# Reading a minibinder interface on an HPt domain

The target is an HPt domain-containing protein from a Burkholderiaceae bacterium.

Target sequence: MSVLNTRRLDDLSKINPLLLEESLNAWIEQIKRLSQQIKATTATGELAQTYEALHSLLGVSSSAGAVALPQFIKTHVYPAVELGYWPEQAQWLENIESLSTSTVEAIKDYLSKSLPA

Starting binder sequence: MSEEDRAEEAEELAELEDALDHLLDSAERALARPDVDPEVVFRFLSRLERQIRRSELSPEAKERLLARVERLRREARRVEREQAAAAQ

A model of the two together, with the target as the first chain:
């Protein structure tokens, strides 16, 4: 599964590359913040806040062109919560953190290679 | 339809089939839990069945996935009976 689909980003970069650069940088910060929030609220048992943060993370990462991270949330986390449980293993949190990190790095790579500095 | 379009469609269908298998895995794990609510599982499986039937997956893929749905329905009915017996 690809981490980032750049097709839409390439189209947007032709129209307004400075706005896209500003948006991608903002999305990087939001992804980092939401990933940290998910870890923190899960550790304190504030699972309603965890769910809201997961929803926000899915939306922000999707806006940036992420693929693997939204897909993981939709296929591995949301179905369990709908069925009445949170995955008991820390594994899903490690996956969120790993995919968030990979997504941020892919966005940074796009910024460095595909947009003027 | 170009050769590139057919290859892309085939990849999309393979990813859909894999995603549907993951959803069924989630239902299976839910049924392994002692606190599962079988009614929630029944509704989840019904929605998943409709998604499978409406999809563009091959008849062979649909048959396999629907067989998984039916096995999980039988398991959910067994769990429901066991929970009812325990409540007596």
């Amino acid at each position: 599964m690809s981490v980032l689909n750049t097709r839409r980003l390439d189209d947007l970069s032709k129209i307004n590359p400075l706005l896209l650069e500003e948006s991608l940088n903002a999305w990087i910060e939001q992804i980092k913040r939401l990933s940290q929030q998910i870890k923190a609220t899960t550790a304190t048992g504030e699972l309603a806040q965890t769910y809201e943060a997961l929803h926000s993370l899915l939306g922000v990462s999707s806006s940036a062109g992420a693929v693997a991270l939204p897909q993981f949330i939709k296929t591995h986390v949301y179905p369990a919560v709908e069925l009445g449980y949170w995955p008991e293993q820390a594994q899903w949190l490690e996956n969120i953190e790993s995919l968030s990190t990979s997504t941020v790095e892919a966005i940074k790579d796009y910024l460095s290679k595909s947009l003027p500095a | 339809m170009s050769e590139e379009d057919r290859a892309e469609e085939a990849e999309e269908l393979a990813e859909l089939e894999d995603a549907l298998d993951h959803l069924l895995d989630s239902a299976e794990r839910a049924l392994a839990r002692p606190d599962v609510d079988p009614e929630v599982v029944f509704r989840f499986l019904s929605r998943l069945e409709r998604q499978i039937r409406r999809s563009e997956l091959s008849p062979e893929a649909k048959e396999r996935l629907l067989a998984r749905v039916e096995r999980l329905r039988r398991e959910a009915r067994r769990v429901e009976r066991e929970q009812a017996a325990a409540a007596q």

Every structure and outcome here is a computed prediction, and none has been confirmed by experiment.

## The binder's first two helices

How does the starting binder respond to Ala30Val + Arg47Lys?

Result: The variant scores far below the start, which remains the incumbent. Binder Ala30 originally rests against target Leu83 and Tyr85, while binder Arg47 forms a salt bridge with target Glu82. The variant has no reliable placement. Branched valine may crowd the site, or shorter lysine may pair less well.

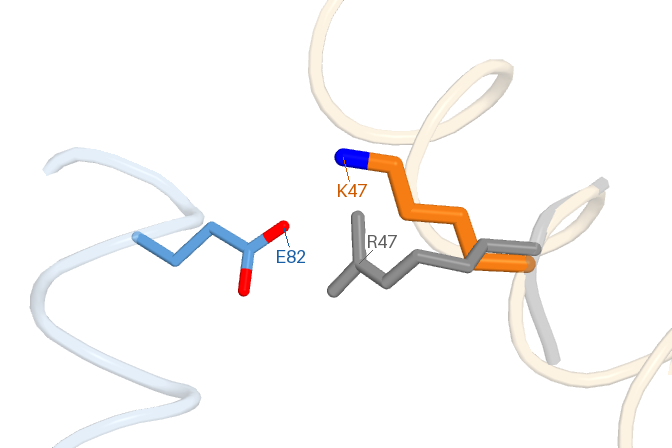
Arg47Lys beside target Glu82, overlaid on the earlier pose, with the old side chain gray, the new one orange and the target residue blue. Each close-up shows one of several predicted models, with close polar atoms joined by dashes; only those that persist from model to model count as bonds in the text.

What follows from Asp18Glu + His22Ile, both in helix 1?

Result: This pair scores above the start and is carried forward. Binder His22 touched target His76, whereas Ile22 reaches both Thr75 and His76. Binder position 18 makes no lasting contact either way, so broader nonpolar packing at 22 is the likelier explanation, though it is not isolated.

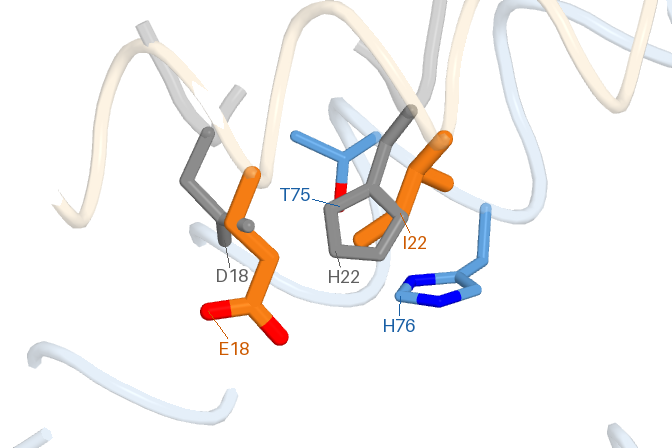
His22Ile and Asp18Glu, with target Thr75 and His76.

How does Ala30Pro + Val40Asn fare?

Result: It lands far below the incumbent. Both original residues touched target Leu83, with Ala30 also meeting target Tyr85, and the variant's placement is uncertain. Proline can disrupt a helix, and polar asparagine is a poor partner for leucine, so either could contribute.

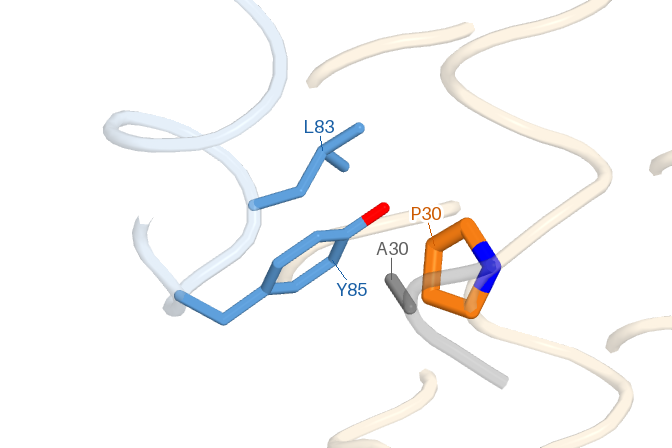
Ala30Pro beside target Leu83 and Tyr85.

## Helix 1 and the adjoining loop

What does Leu23His + Arg33Thr do?

Result: The variant scores below the incumbent. Binder His23 keeps leucine's contact with target Pro79 and adds target Thr75. In the binder's loop, Thr33 loses arginine's contact with target Tyr85, perhaps because it is too short to reach the ring.

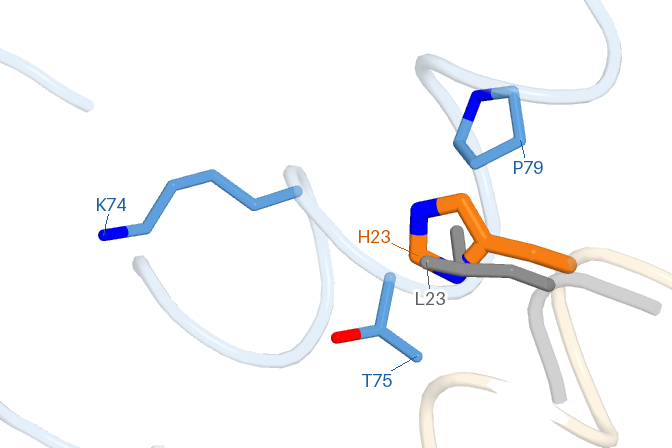
Leu23His with target Lys74, Thr75 and Pro79.

Where does Glu11Arg + Ala30Gly + Glu63Ala leave the design?

Result: Far below the incumbent, with no dependable pose. Neither binder glutamate had a lasting target contact. Glycine removes the methyl group that met target Leu83 and Tyr85 and tends to loosen helices, making it a plausible but unproven cause.

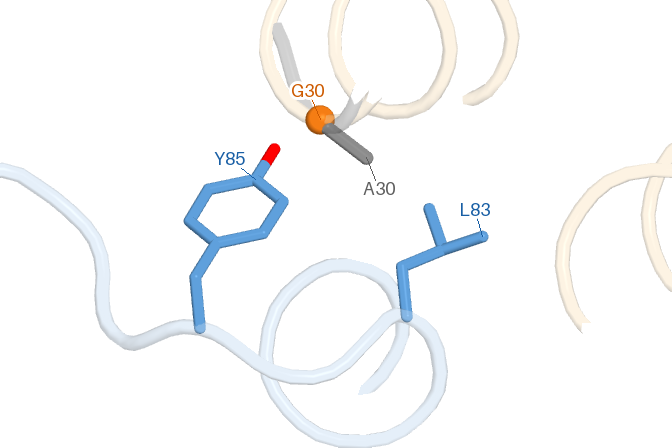
Ala30Gly overlaid on the earlier pose, with target Leu83 and Tyr85.

## The face across from target Thr75 to Tyr85

What happens with Ser26Asp + Val41Thr?

Result: It scores below the incumbent, and the binder shifts. The backbone of binder Ser26 was hydrogen-bonded to target Tyr85; Asp26 instead lies against target Leu83. Binder Val41 only grazed that leucine, while Thr41 hydrogen-bonds to its backbone. New contacts form with target Glu82 and Gly84, but binder Ile22 and Leu23 let go of target Thr75, His76 and Pro79, apparently a poor trade.

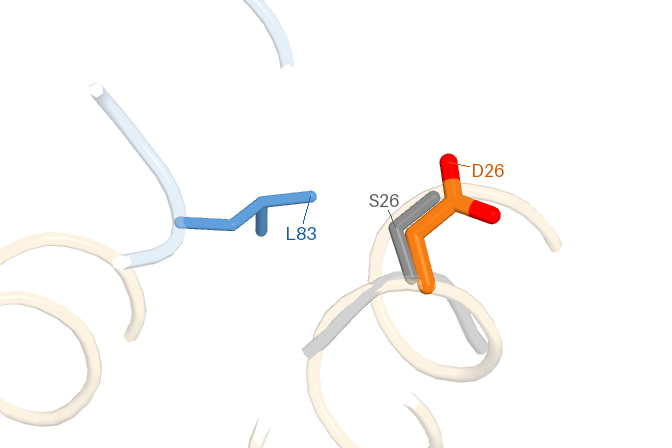
Ser26Asp beside target Leu83, with the old binder overlaid on the new pose.

How does Ala30Tyr + Arg33Val + Phe44Val compare?

Result: The score falls far below the incumbent's. The original trio covered target Pro79, Glu82, Leu83 and Tyr85, and the variant cannot be placed reliably. Tyrosine may overfill alanine's space, while the valines may be too short to preserve the packing.

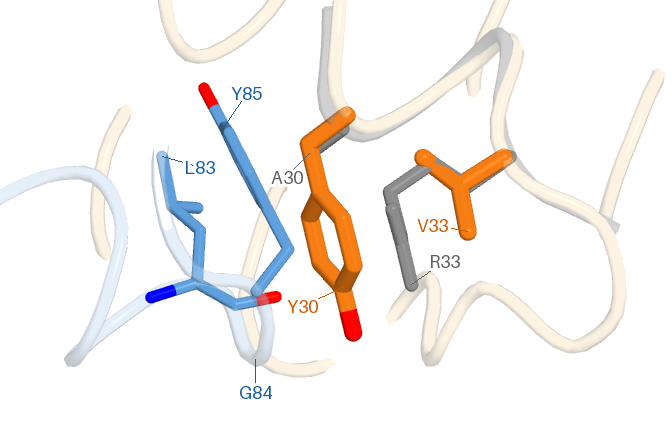
Ala30Tyr and Arg33Val overlaid on the earlier pose, with target Leu83, Gly84 and Tyr85.

What is the effect of Glu15Lys + Ile22Val in helix 1?

Result: This variant scores far below the incumbent. Binder position 15 reverses charge and loses a faint contact with target Met1. Binder Val22, one carbon smaller than isoleucine, still meets target Thr75 and His76. These modest contact changes do not explain so large a drop.

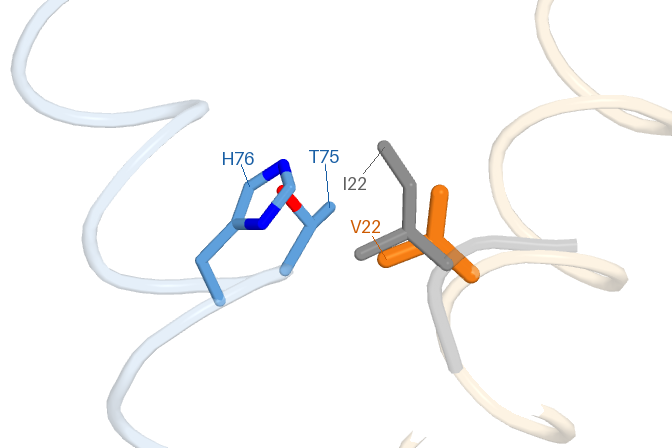
Ile22Val against target Thr75 and His76.

What comes of Ile22Leu + Ser26Ala + Arg33Glu?

Result: It ends up far below the incumbent. The old residues engaged target Thr75, His76 and Tyr85; no trustworthy pose emerges for the new ones. Altered branching, a lost hydroxyl and a reversed charge arrive together, so their effects cannot be separated.

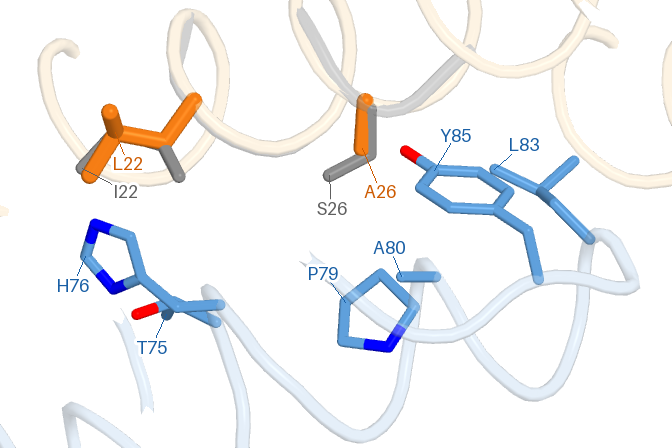
Ser26Ala and Ile22Leu overlaid on the earlier pose, with target residues including Thr75, His76 and Tyr85.

## Around target Tyr85

How does the binder take Glu15Gln + Arg33Phe?

Result: The variant scores below the incumbent. Binder Phe33 lies against target Tyr85, as arginine did, while binder Gln15 loses the light touch on target Met1. Aromatic rings often pair well, but keeping that contact is not enough in this combination.

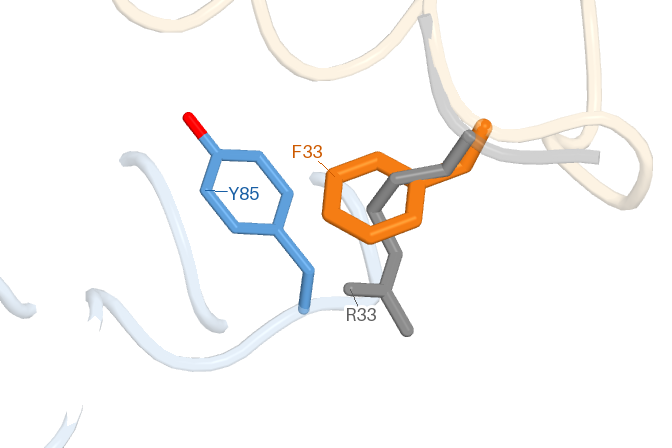
Arg33Phe beside target Tyr85.

And Arg33Trp + Phe44Gln?

Result: This pair scores far below the incumbent and has no settled placement. Binder Phe44, in helix 2, spanned target Pro79, Glu82 and Leu83, a largely nonpolar patch that glutamine probably covers poorly. Bulky tryptophan may also fit badly where arginine met target Tyr85.

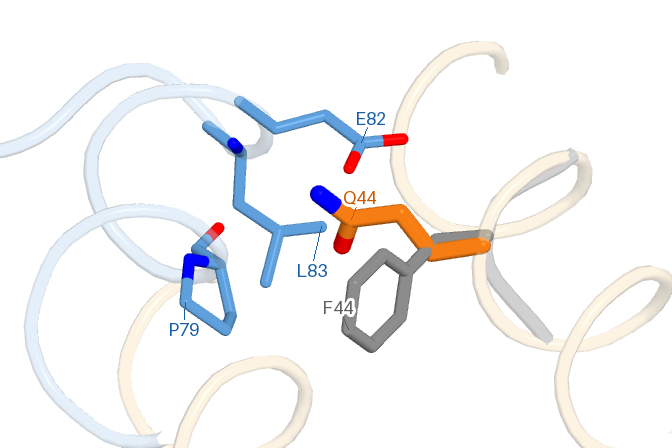
Phe44Gln overlaid on the earlier pose, with target Pro79, Glu82 and Leu83.

Where does Ser26Ile + Ala30Gly + Pro59Gly stand?

Result: Below the incumbent, in a different pose. Binder positions 26 and 30 leave the area around target Tyr85: Ile26 meets target Leu12, Leu19 and Leu20, and Gly30 brushes target Ile15 and Asn16. Binder Phe44 loses target Glu82, while position 59 in helix 3 still has no lasting contact. The added isoleucine may favor this other hydrophobic patch.

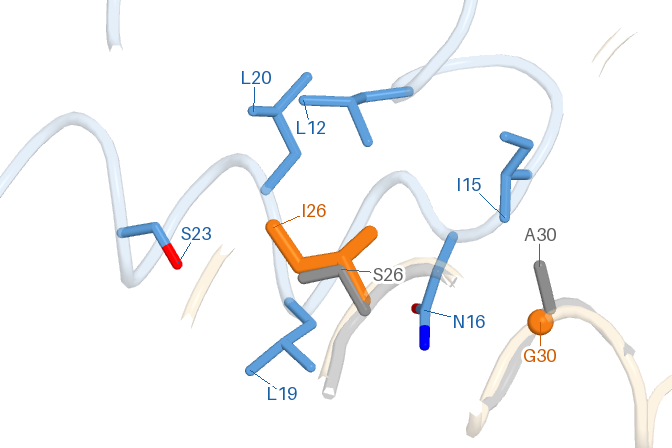
Ser26Ile and Ala30Gly near target Leu12, Ile15, Asn16, Leu19 and Leu20, with the old binder overlaid on the new pose.

What does Ala19Asn + Ser26Asn + Arg33His bring?

Result: A score far below the incumbent's. Binder Ala19 only skimmed target Gln71 and Thr75; Asn19 sits against both and hydrogen-bonds to Gln71. Binder Asn26 exchanges the bond to target Tyr85 for one to the target's Thr75 backbone, and touches target Pro79. Binder His33 retains the tyrosine contact. The new hydrogen bonds may not repay the cost of removing polar groups from water.

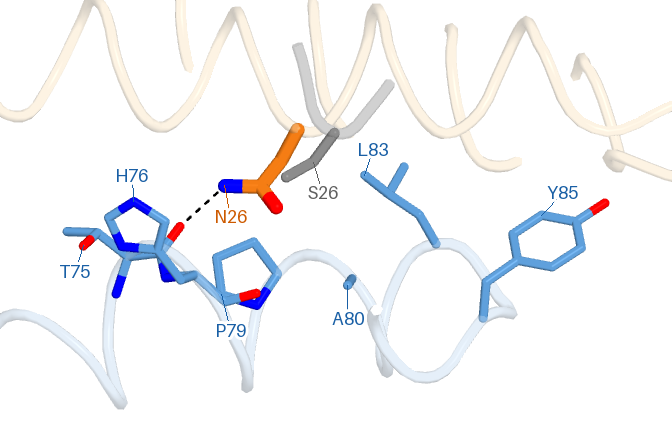
Ser26Asn with target residues including Thr75, Pro79 and Tyr85.

## Around target Pro79

How does Glu11Arg + Leu23Lys + Arg29Glu, all in helix 1, perform?

Result: It scores far above the incumbent and takes its place, with all three replacements carried forward. Binder position 23 still touches target Pro79, position 29 still touches target Tyr85, and position 11 remains without a lasting contact. Lysine's long carbon chain can pack much as leucine does, but the contacts do not explain the gain. The redistributed charge may help, though no single replacement can be credited.

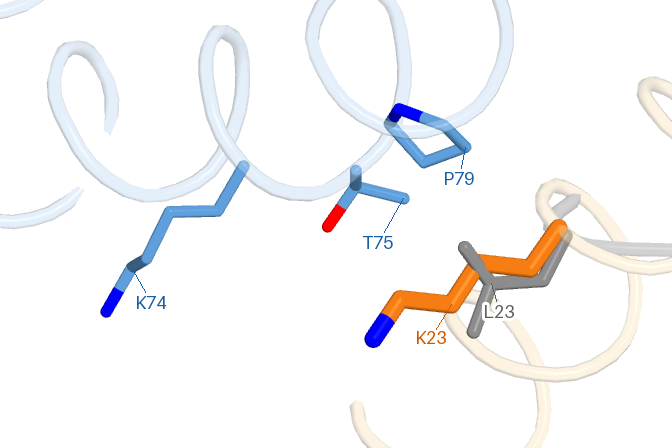
Leu23Lys with target Lys74, Thr75 and Pro79.

What happens on adding Lys23Met + Ser26Thr?

Result: The design drops far below the new incumbent. Binder position 23 switches from target Pro79 to Thr75. Binder Thr26 keeps the backbone hydrogen bond to target Tyr85 and adds packing against that residue and target Pro79, Ala80 and Leu83. Its extra methyl may crowd the site, or the loss of lysine may matter.

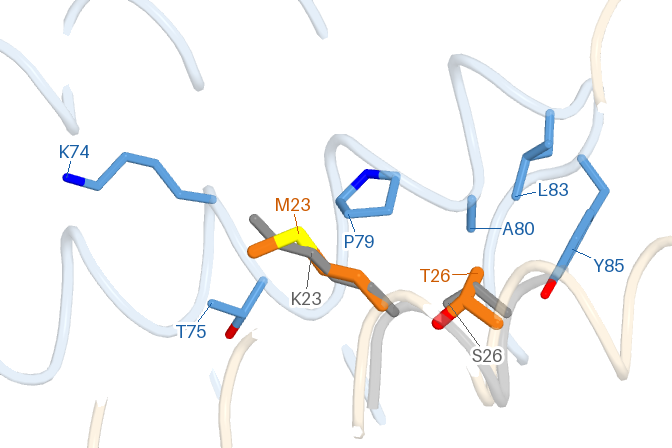
Ser26Thr and Lys23Met with target residues including Thr75, Pro79, Ala80, Leu83 and Tyr85.

How does Ser26Val + Phe44Ile turn out?

Result: It scores far below the incumbent. Binder Ser26 bonded to target Tyr85 and binder Phe44 lay on target Pro79 and Leu83, but the variant has no credible pose. Both new side chains branch close to the backbone, which may suit these helical sites poorly.

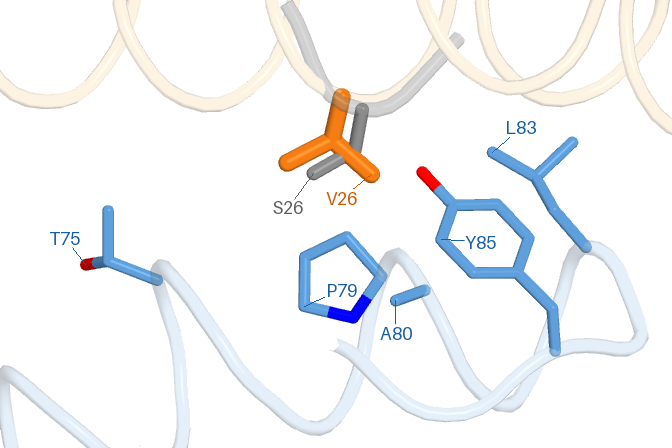
Ser26Val overlaid on the earlier pose, with target Thr75, Pro79, Ala80, Leu83 and Tyr85.

## The whole interface

The best design carries Glu11Arg + Asp18Glu + His22Ile + Leu23Lys + Arg29Glu. It scores far above the start, and its interface is confidently predicted.

Final sequence: MSEEDRAEEARELAELEEALDIKLDSAEEALARPDVDPEVVFRFLSRLERQIRRSELSPEAKERLLARVERLRREARRVEREQAAAAQ

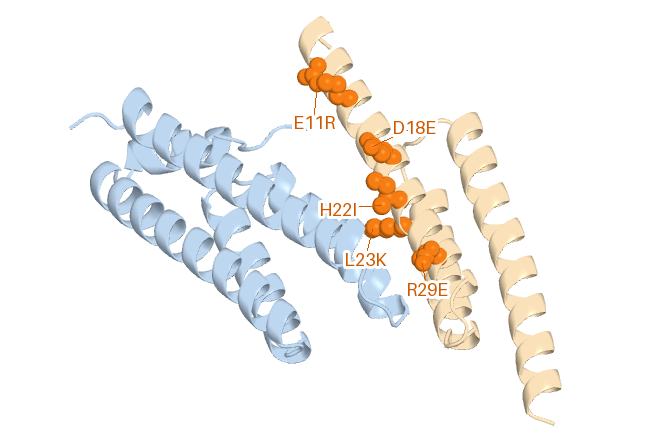
The final complex, with the target pale blue, the binder pale orange and side chains that differ from the start as orange spheres.

The predictions favor a binder that covers the target from Thr75 to Tyr85 with two helices and a loop. On helix 1, that means nonpolar Ile22 against target Thr75 and His76, long Lys23 against target Pro79, small Ser26 with its backbone bonded to target Tyr85, and compact Ala30 against target Leu83 and Tyr85. Binder Glu29 and Arg33 also lie against the tyrosine, and binder Glu15 meets target Met1. On helix 2, hydrophobic Val40, Val41 and Phe44 gather around target Leu83, the phenylalanine also reaches target Pro79, and positive Arg47 pairs with target Glu82.

The predictions discourage replacing binder Ser26, Ala30, Arg33 or Phe44: every variant that does so scores lower, although always with other replacements present. They favor preserving this close fit over adding bulk or hydrogen bonds, or moving the binder to another patch.